# Swapping Residues in a Nanobody Against a Secreted Protein

The target was a secreted protein: MKRVVFLLGIFISTASNAQSITTHRYNCGEFRLEMIENSMSKINGEFVTSQKIAALGSGGMKMDMTLMPASNGKMYGFEYIHPDGSKKRWLNVELIRRDMDAPRLIGSFDCKKISD

The starting nanobody, numbered sequentially along its chain, was: QVQLVESGGGVVQPGRSLRLSCAASGSDGRPAVMGWYRQAPGKQRELVASIKSADGKTNYADSVKGRFTISRDNSKNTMYLQMNSLKPEDTAVYYCYAMWRKIFGPGNYEDTYYWGQGTQVTVSS

Computed backbone of the complex, before any changes:
Amino acid sequence: MKRVVFLLGIFISTASNAQSITTHRYNCGEFRLEMIENSMSKINGEFVTSQKIAALGSGGMKMDMTLMPASNGKMYGFEYIHPDGSKKRWLNVELIRRDMDAPRLIGSFDCKKISD
Amino acid sequence: QVQLVESGGGVVQPGRSLRLSCAASGSDGRPAVMGWYRQAPGKQRELVASIKSADGKTNYADSVKGRFTISRDNSKNTMYLQMNSLKPEDTAVYYCYAMWRKIFGPGNYEDTYYWGQGTQVTVSS
Repeated sequence: MKRVVFLLGIFISTASNAQSITTHRYNCGEFRLEMIENSMSKINGEFVTSQKIAALGSGGMKMDMTLMPASNGKMYGFEYIHPDGSKKRWLNVELIRRDMDAPRLIGSFDCKKISD
Repeated sequence: QVQLVESGGGVVQPGRSLRLSCAASGSDGRPAVMGWYRQAPGKQRELVASIKSADGKTNYADSVKGRFTISRDNSKNTMYLQMNSLKPEDTAVYYCYAMWRKIFGPGNYEDTYYWGQGTQVTVSS
């Protein structure tokens, strides 16, 4: 009896160190937030101008972002909040104005996760 | 305070190579993440490559995988992008980015992200 040697070409030479990019997507009212692992986030398809993330306990986070300017010429501040242990997450949005007499638009929008 | 300075851009023929550098200064310690974005004329900025300081793990856009290699010099806050087999579609302004993590205690951190000013890469035939 002859043995069939199944030579799977299992030379695992180093696969490239590339990993898939993890992105979490949310609809927050009229704003679509894309949170990209180890990267700047996007708001409505635009990379944010600035980004700071702070922990909120062991499982929550706060993310402060700006578009200065956004593609429409306006300047926005964004505050994403996900409290530790909460299923709720929301985006606070303000319009940054150079004119001190102009009203500052403030909105708070619940965020709903978009399917992966 | 934090400064990211790109260098190594230029004009090259298709199939040639370039090496970009990004030197980080003005902050304590090493960045937790460094990487490259690019923006071609009339297009949105896109991620090209990133590298994590802690484990050296890399991430690449599909369009550059196998041609570009990101690395860093462990002795300094400098990152490199080796760009081989350059194509006309690689023509863009390349931006360095970096993230610093401050740790204040268990589960208590702050991550701050910065952009560089950009360096032009032109691949023409």

All structures and outcomes below were computational predictions, not laboratory measurements.

## G107W, Y109P and Y113F

The first mutant carried three swaps in CDR3. G107 had grazed target A55 and G57, while Y109 had rested on A55 and shared a backbone hydrogen bond with it. Y113 had lain against target S39, M40, Q51 and I53, pairing its backbone with Q51.

The combination was expected to reduce affinity greatly, so the starting design remained the parent. No reliable pose emerged. Proline lacks an amide hydrogen and may have disrupted pairing with A55, although no swap was tested alone.

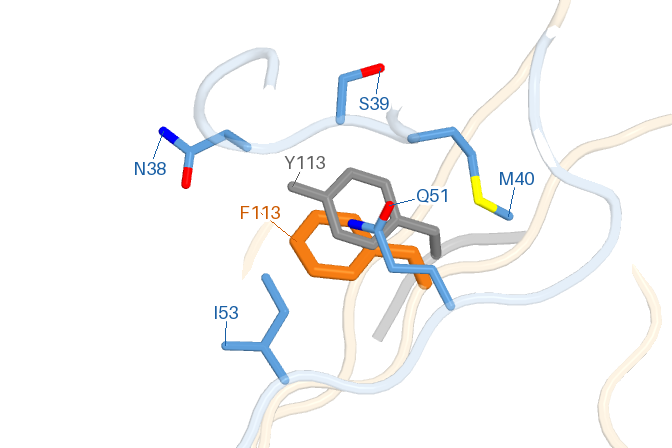
Y113F near target N38, S39, M40, Q51 and I53, with the old side chain gray, the new one orange and target residues blue. Dashes in these pictures mark polar contacts in a single prediction; the text counts only contacts that most of the models share.

## S50R

S50, in CDR2, had made no stable contact with the target. Arginine here was expected to enhance affinity, and the mutant became the parent. R50 lay against target I21 and hydrogen-bonded to S39 and the backbones of E37 and N38. Its length probably carried hydrogen-bond donors to a loop that serine could not reach.

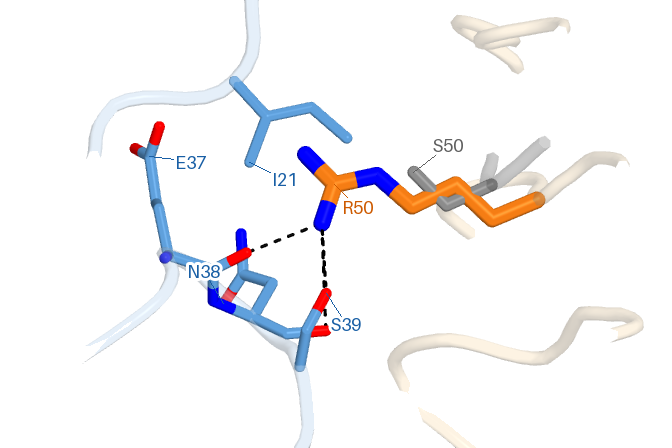
S50R with target I21, E37, N38 and S39.

## D111E

In CDR3, D111 had formed a backbone hydrogen bond with target I53. Lengthening it to glutamate was expected to enhance affinity, and the swap was kept. The backbone bond persisted, while binder Y37 lost its hydrogen bond to target S39. These contacts did not explain the gain.

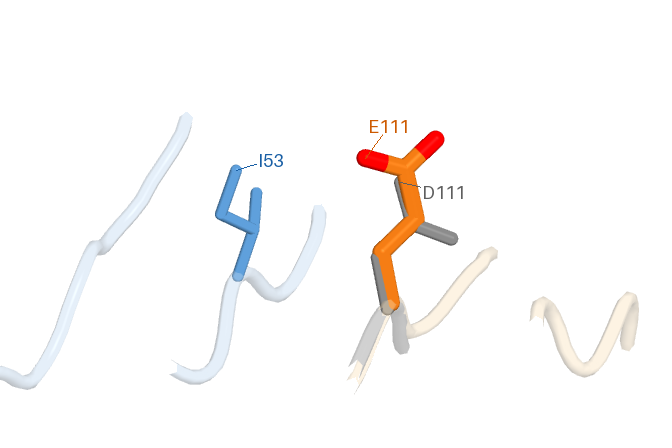
D111E beside target I53.

## R50S and K52H

Both swaps fell in CDR2. R50 had engaged target I21, E37 and S39, and binder K52 had brushed target E37 and N38.

Together they were expected to reduce affinity sharply, and neither was kept. S50 made no lasting contact and H52 only skimmed target N38, although binder Y37 regained its bond to S39. Losing arginine's reach was the likely cause, but H52 may have contributed.

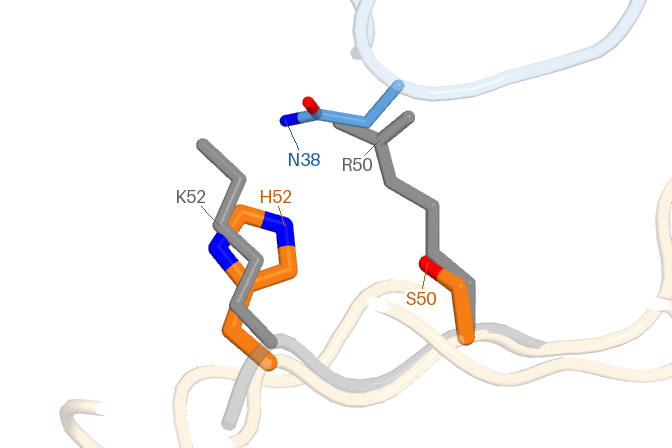
R50S and K52H near target N38, with the old binder laid onto the new pose.

## Y109F, E110Y and Y113L

Within CDR3, Y109 had contacted target I53 and A55, and E110 had touched A54 and formed a salt bridge with target K52. Y113 had covered target N38, S39, M40, Q51 and I53.

A large reduction in affinity was expected, leaving the parent in place. The pose shifted: F109 paired with the backbone of target I53 instead of A55, and L113 with T49 instead of Q51. Y110 lay along target S50, Q51 and K52 without a salt bridge. CDR3 had apparently slipped along the target strand, though no single swap could be blamed.

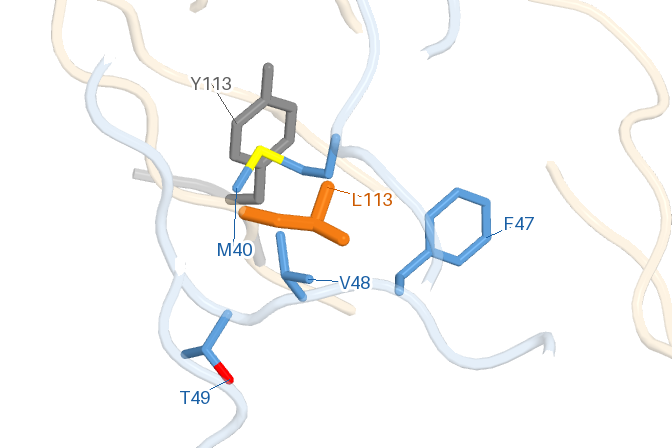
Y113L with target M40, F47, V48 and T49, the old binder superimposed on the new pose.

## D55G and T112L

D55 in CDR2 had lacked a stable target contact, and T112 in CDR3 had lightly touched target Q51 and K52. This pair was expected to enhance affinity and was carried forward. The contacts stayed the same and offered no explanation. Glycine may have eased a CDR2 turn, but its effect was not isolated.

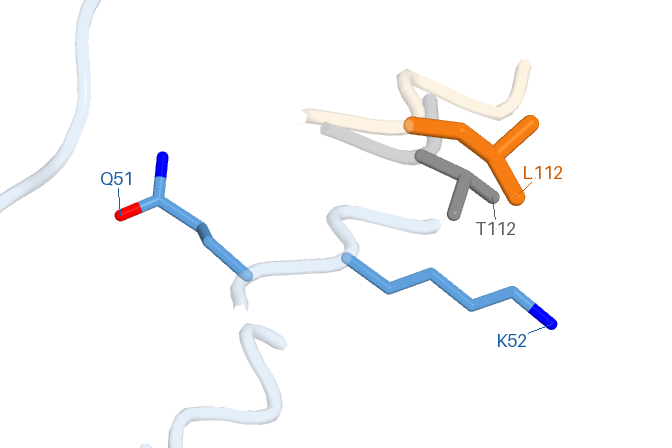
T112L beside target Q51 and K52.

## R50E

This swap reversed the charge of R50, which had met target I21, E37 and S39. It was expected to reduce affinity severely, so arginine stayed. E50 merely grazed target Q19 and N38, and binder N59 and M99 lost contact with target I21 and N38, respectively. A carboxylate could not replace arginine's donors and may have been repelled by target E37.

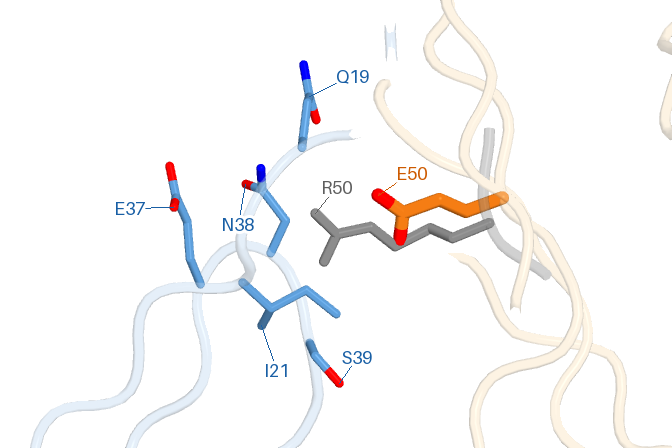
R50E among target Q19, I21, E37, N38 and S39.

## N108A

N108 in CDR3 had made only glancing contact with target A55. Alanine was expected to leave affinity about the same, and the parent was retained. A108 touched A55 just as lightly, suggesting that the amide added little.

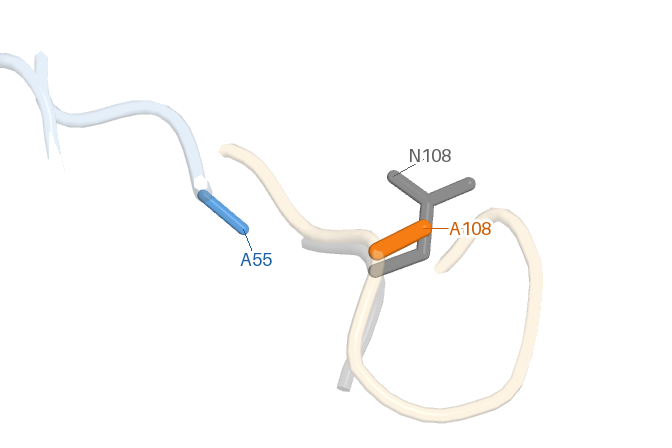
N108A next to target A55.

## R30S, W100F and Y113F

Neither R30 in CDR1 nor W100 in CDR3 had held a steady target contact, whereas Y113 had covered target N38, S39, M40, Q51 and I53.

Expected to enhance affinity, all three swaps entered the parent. F113 preserved those contacts and the backbone bond to Q51, although binder Y109 lost contact with target I53. The hydroxyl at 113 seemed dispensable, but the source of the gain remained unclear.

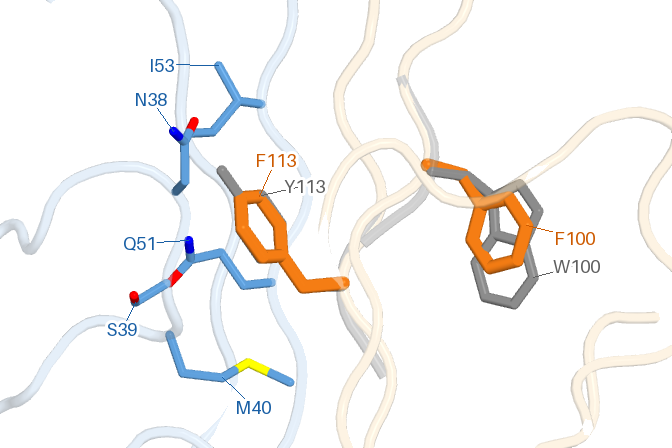
Y113F and W100F, shown with target N38, S39, M40, Q51 and I53.

## F113T

The ring of F113 had spanned the target's N38–M40 loop and strand residues Q51 and I53. Threonine was expected to reduce affinity greatly and was discarded. T113 retained the backbone bond to Q51 but packed against M40 alone. It was probably too small to bridge loop and strand.

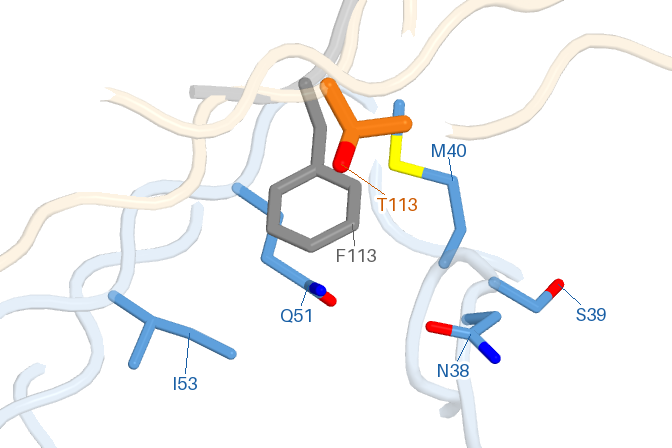
F113T against target N38, S39, M40, Q51 and I53.

## R101K, Y109D and E111Q

In CDR3, R101 had brushed target N38, Y109 had rested on A55, and E111 had paired with the backbone of I53.

The trio was expected to reduce affinity and was not adopted. K101 had no stable contact. D109 and Q111 kept their backbone bonds, but D109 no longer packed against target A55. The missing ring was one plausible cause.

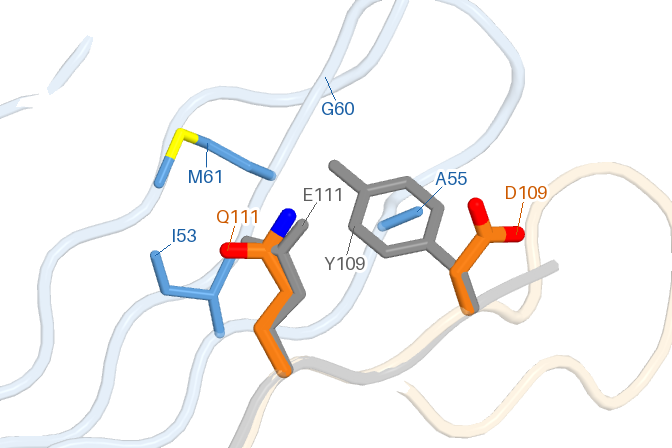
Y109D and E111Q with target I53, A55, G60 and M61.

## R50G, R101S and E111L

R50 had contacted target I21, E37 and S39, by now forming a salt bridge with E37. R101 had skimmed target N38, and E111 had bonded to the backbone of I53.

Reduced affinity was expected, and the parent stood. In a shifted pose, G50 and S101 made no steady contacts, while L111 kept its backbone bond and leaned on target I53. Binder N59, M99 and F113 each lost some packing. Removing R50 may have loosened the hold on the target loop, but the effects could not be separated.

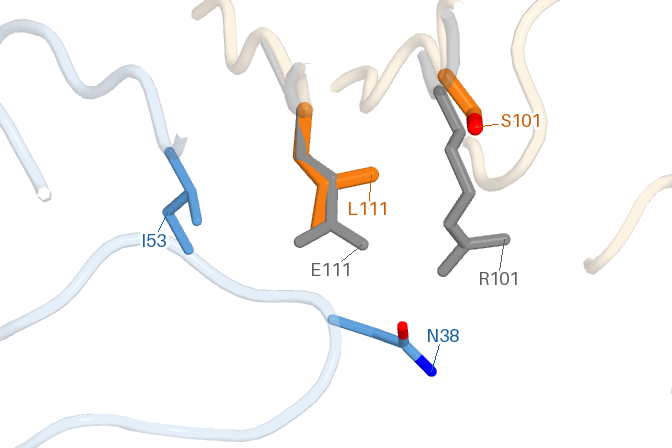
E111L and R101S with target N38 and I53.

## Y109R

Y109 had lain against target A55 and paired with its backbone. This lone swap was expected to reduce affinity, so tyrosine was kept. R109 preserved the backbone bond but lost the packing, and a new hydrogen bond from binder K57 to target Q19 did not compensate. A flat ring probably suited the small, nonpolar A55 better than a flexible, charged chain.

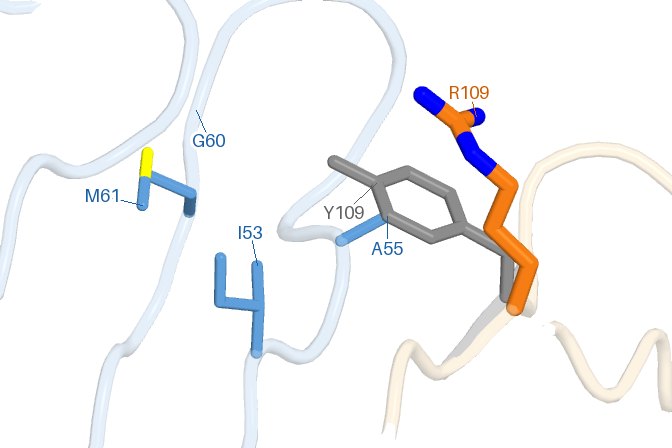
Y109R near target I53, A55, G60 and M61.

## R50N, L112T and F113H

R50 had engaged target I21, E37 and S39, L112 had grazed target Q51 and K52, and F113 had bridged the target's loop and strand.

Affinity was expected to remain roughly unchanged, and the parent was retained. N50 only brushed target N38, T112 touched as lightly as leucine had, and H113 held target M40 and Q51. Binder Y97 gained packing against N38. With so much contact lost, the neutral result was hard to explain, but it suggested that R50 was not essential in every context.

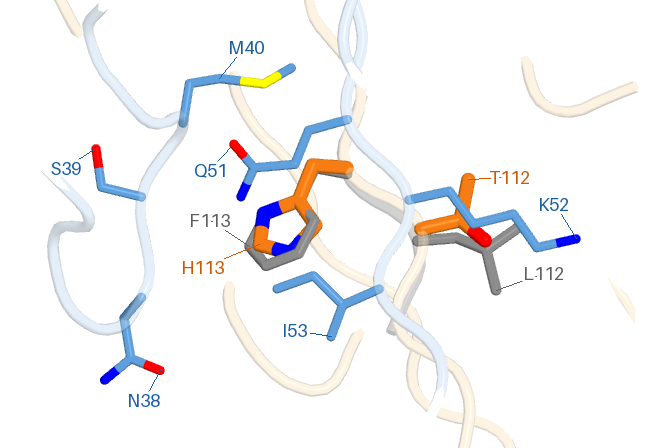
F113H and L112T with target N38, S39, M40, Q51, K52 and I53.

## E111L

E111, the backbone partner of target I53, was now replaced on its own. Leucine was expected to reduce affinity steeply and was rejected. L111 paired with target Q51 instead and packed against Q51 and I53, while binder R50 lost its bond to target S39. The altered strand pairing may have been costly, although leucine had not forced that change alongside R50G and R101S.

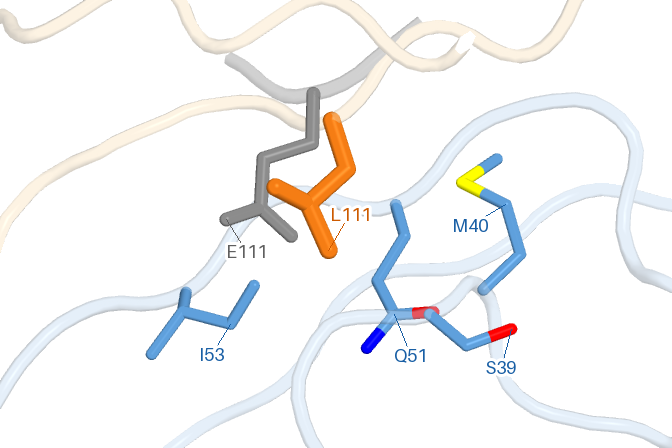
E111L with target S39, M40, Q51 and I53, the old binder overlaid on the new pose.

## The final design

The best design carried R30S, S50R, D55G, W100F, D111E, T112L and Y113F. Its interface was modelled with confidence, and the swaps together were expected to enhance affinity greatly over the start.

Its sequence was: QVQLVESGGGVVQPGRSLRLSCAASGSDGSPAVMGWYRQAPGKQRELVARIKSAGGKTNYADSVKGRFTISRDNSKNTMYLQMNSLKPEDTAVYYCYAMFRKIFGPGNYEELFYWGQGTQVTVSS

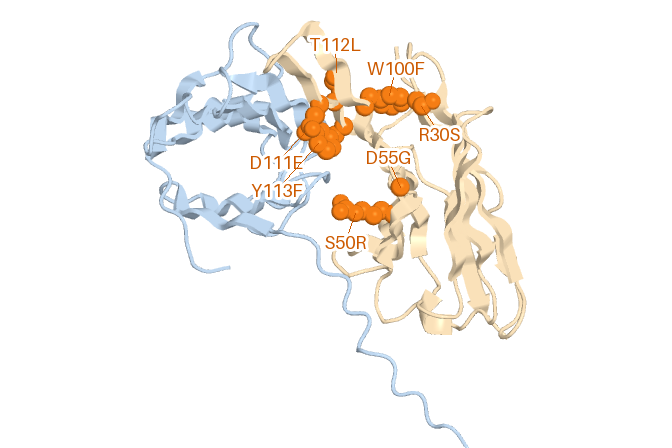
The final complex, with the target pale blue, the binder pale orange and side chains that differ from the start as orange spheres.

## What this target wanted from a binder

The predictions favored a CDR3 aligned with the target strand, with binder positions 109, 111 and 113 paired to the backbones of A55, I53 and Q51. The preferred side chains were tyrosine at 109, glutamate at 111 and an aromatic ring at 113. Binder E110 supplied a salt bridge to target K52, though it was never tested alone.

At binder position 50, the predictions favored arginine, a long, positively charged donor that reached target I21 and the E37–S39 loop. Framework residues Y37, R45 and W115, which were never varied, covered target F47.

The swaps they disfavored were glutamate at 50, arginine at 109, leucine at 111 and a small side chain such as threonine at 113, along with combinations that moved CDR3 out of register with the strand.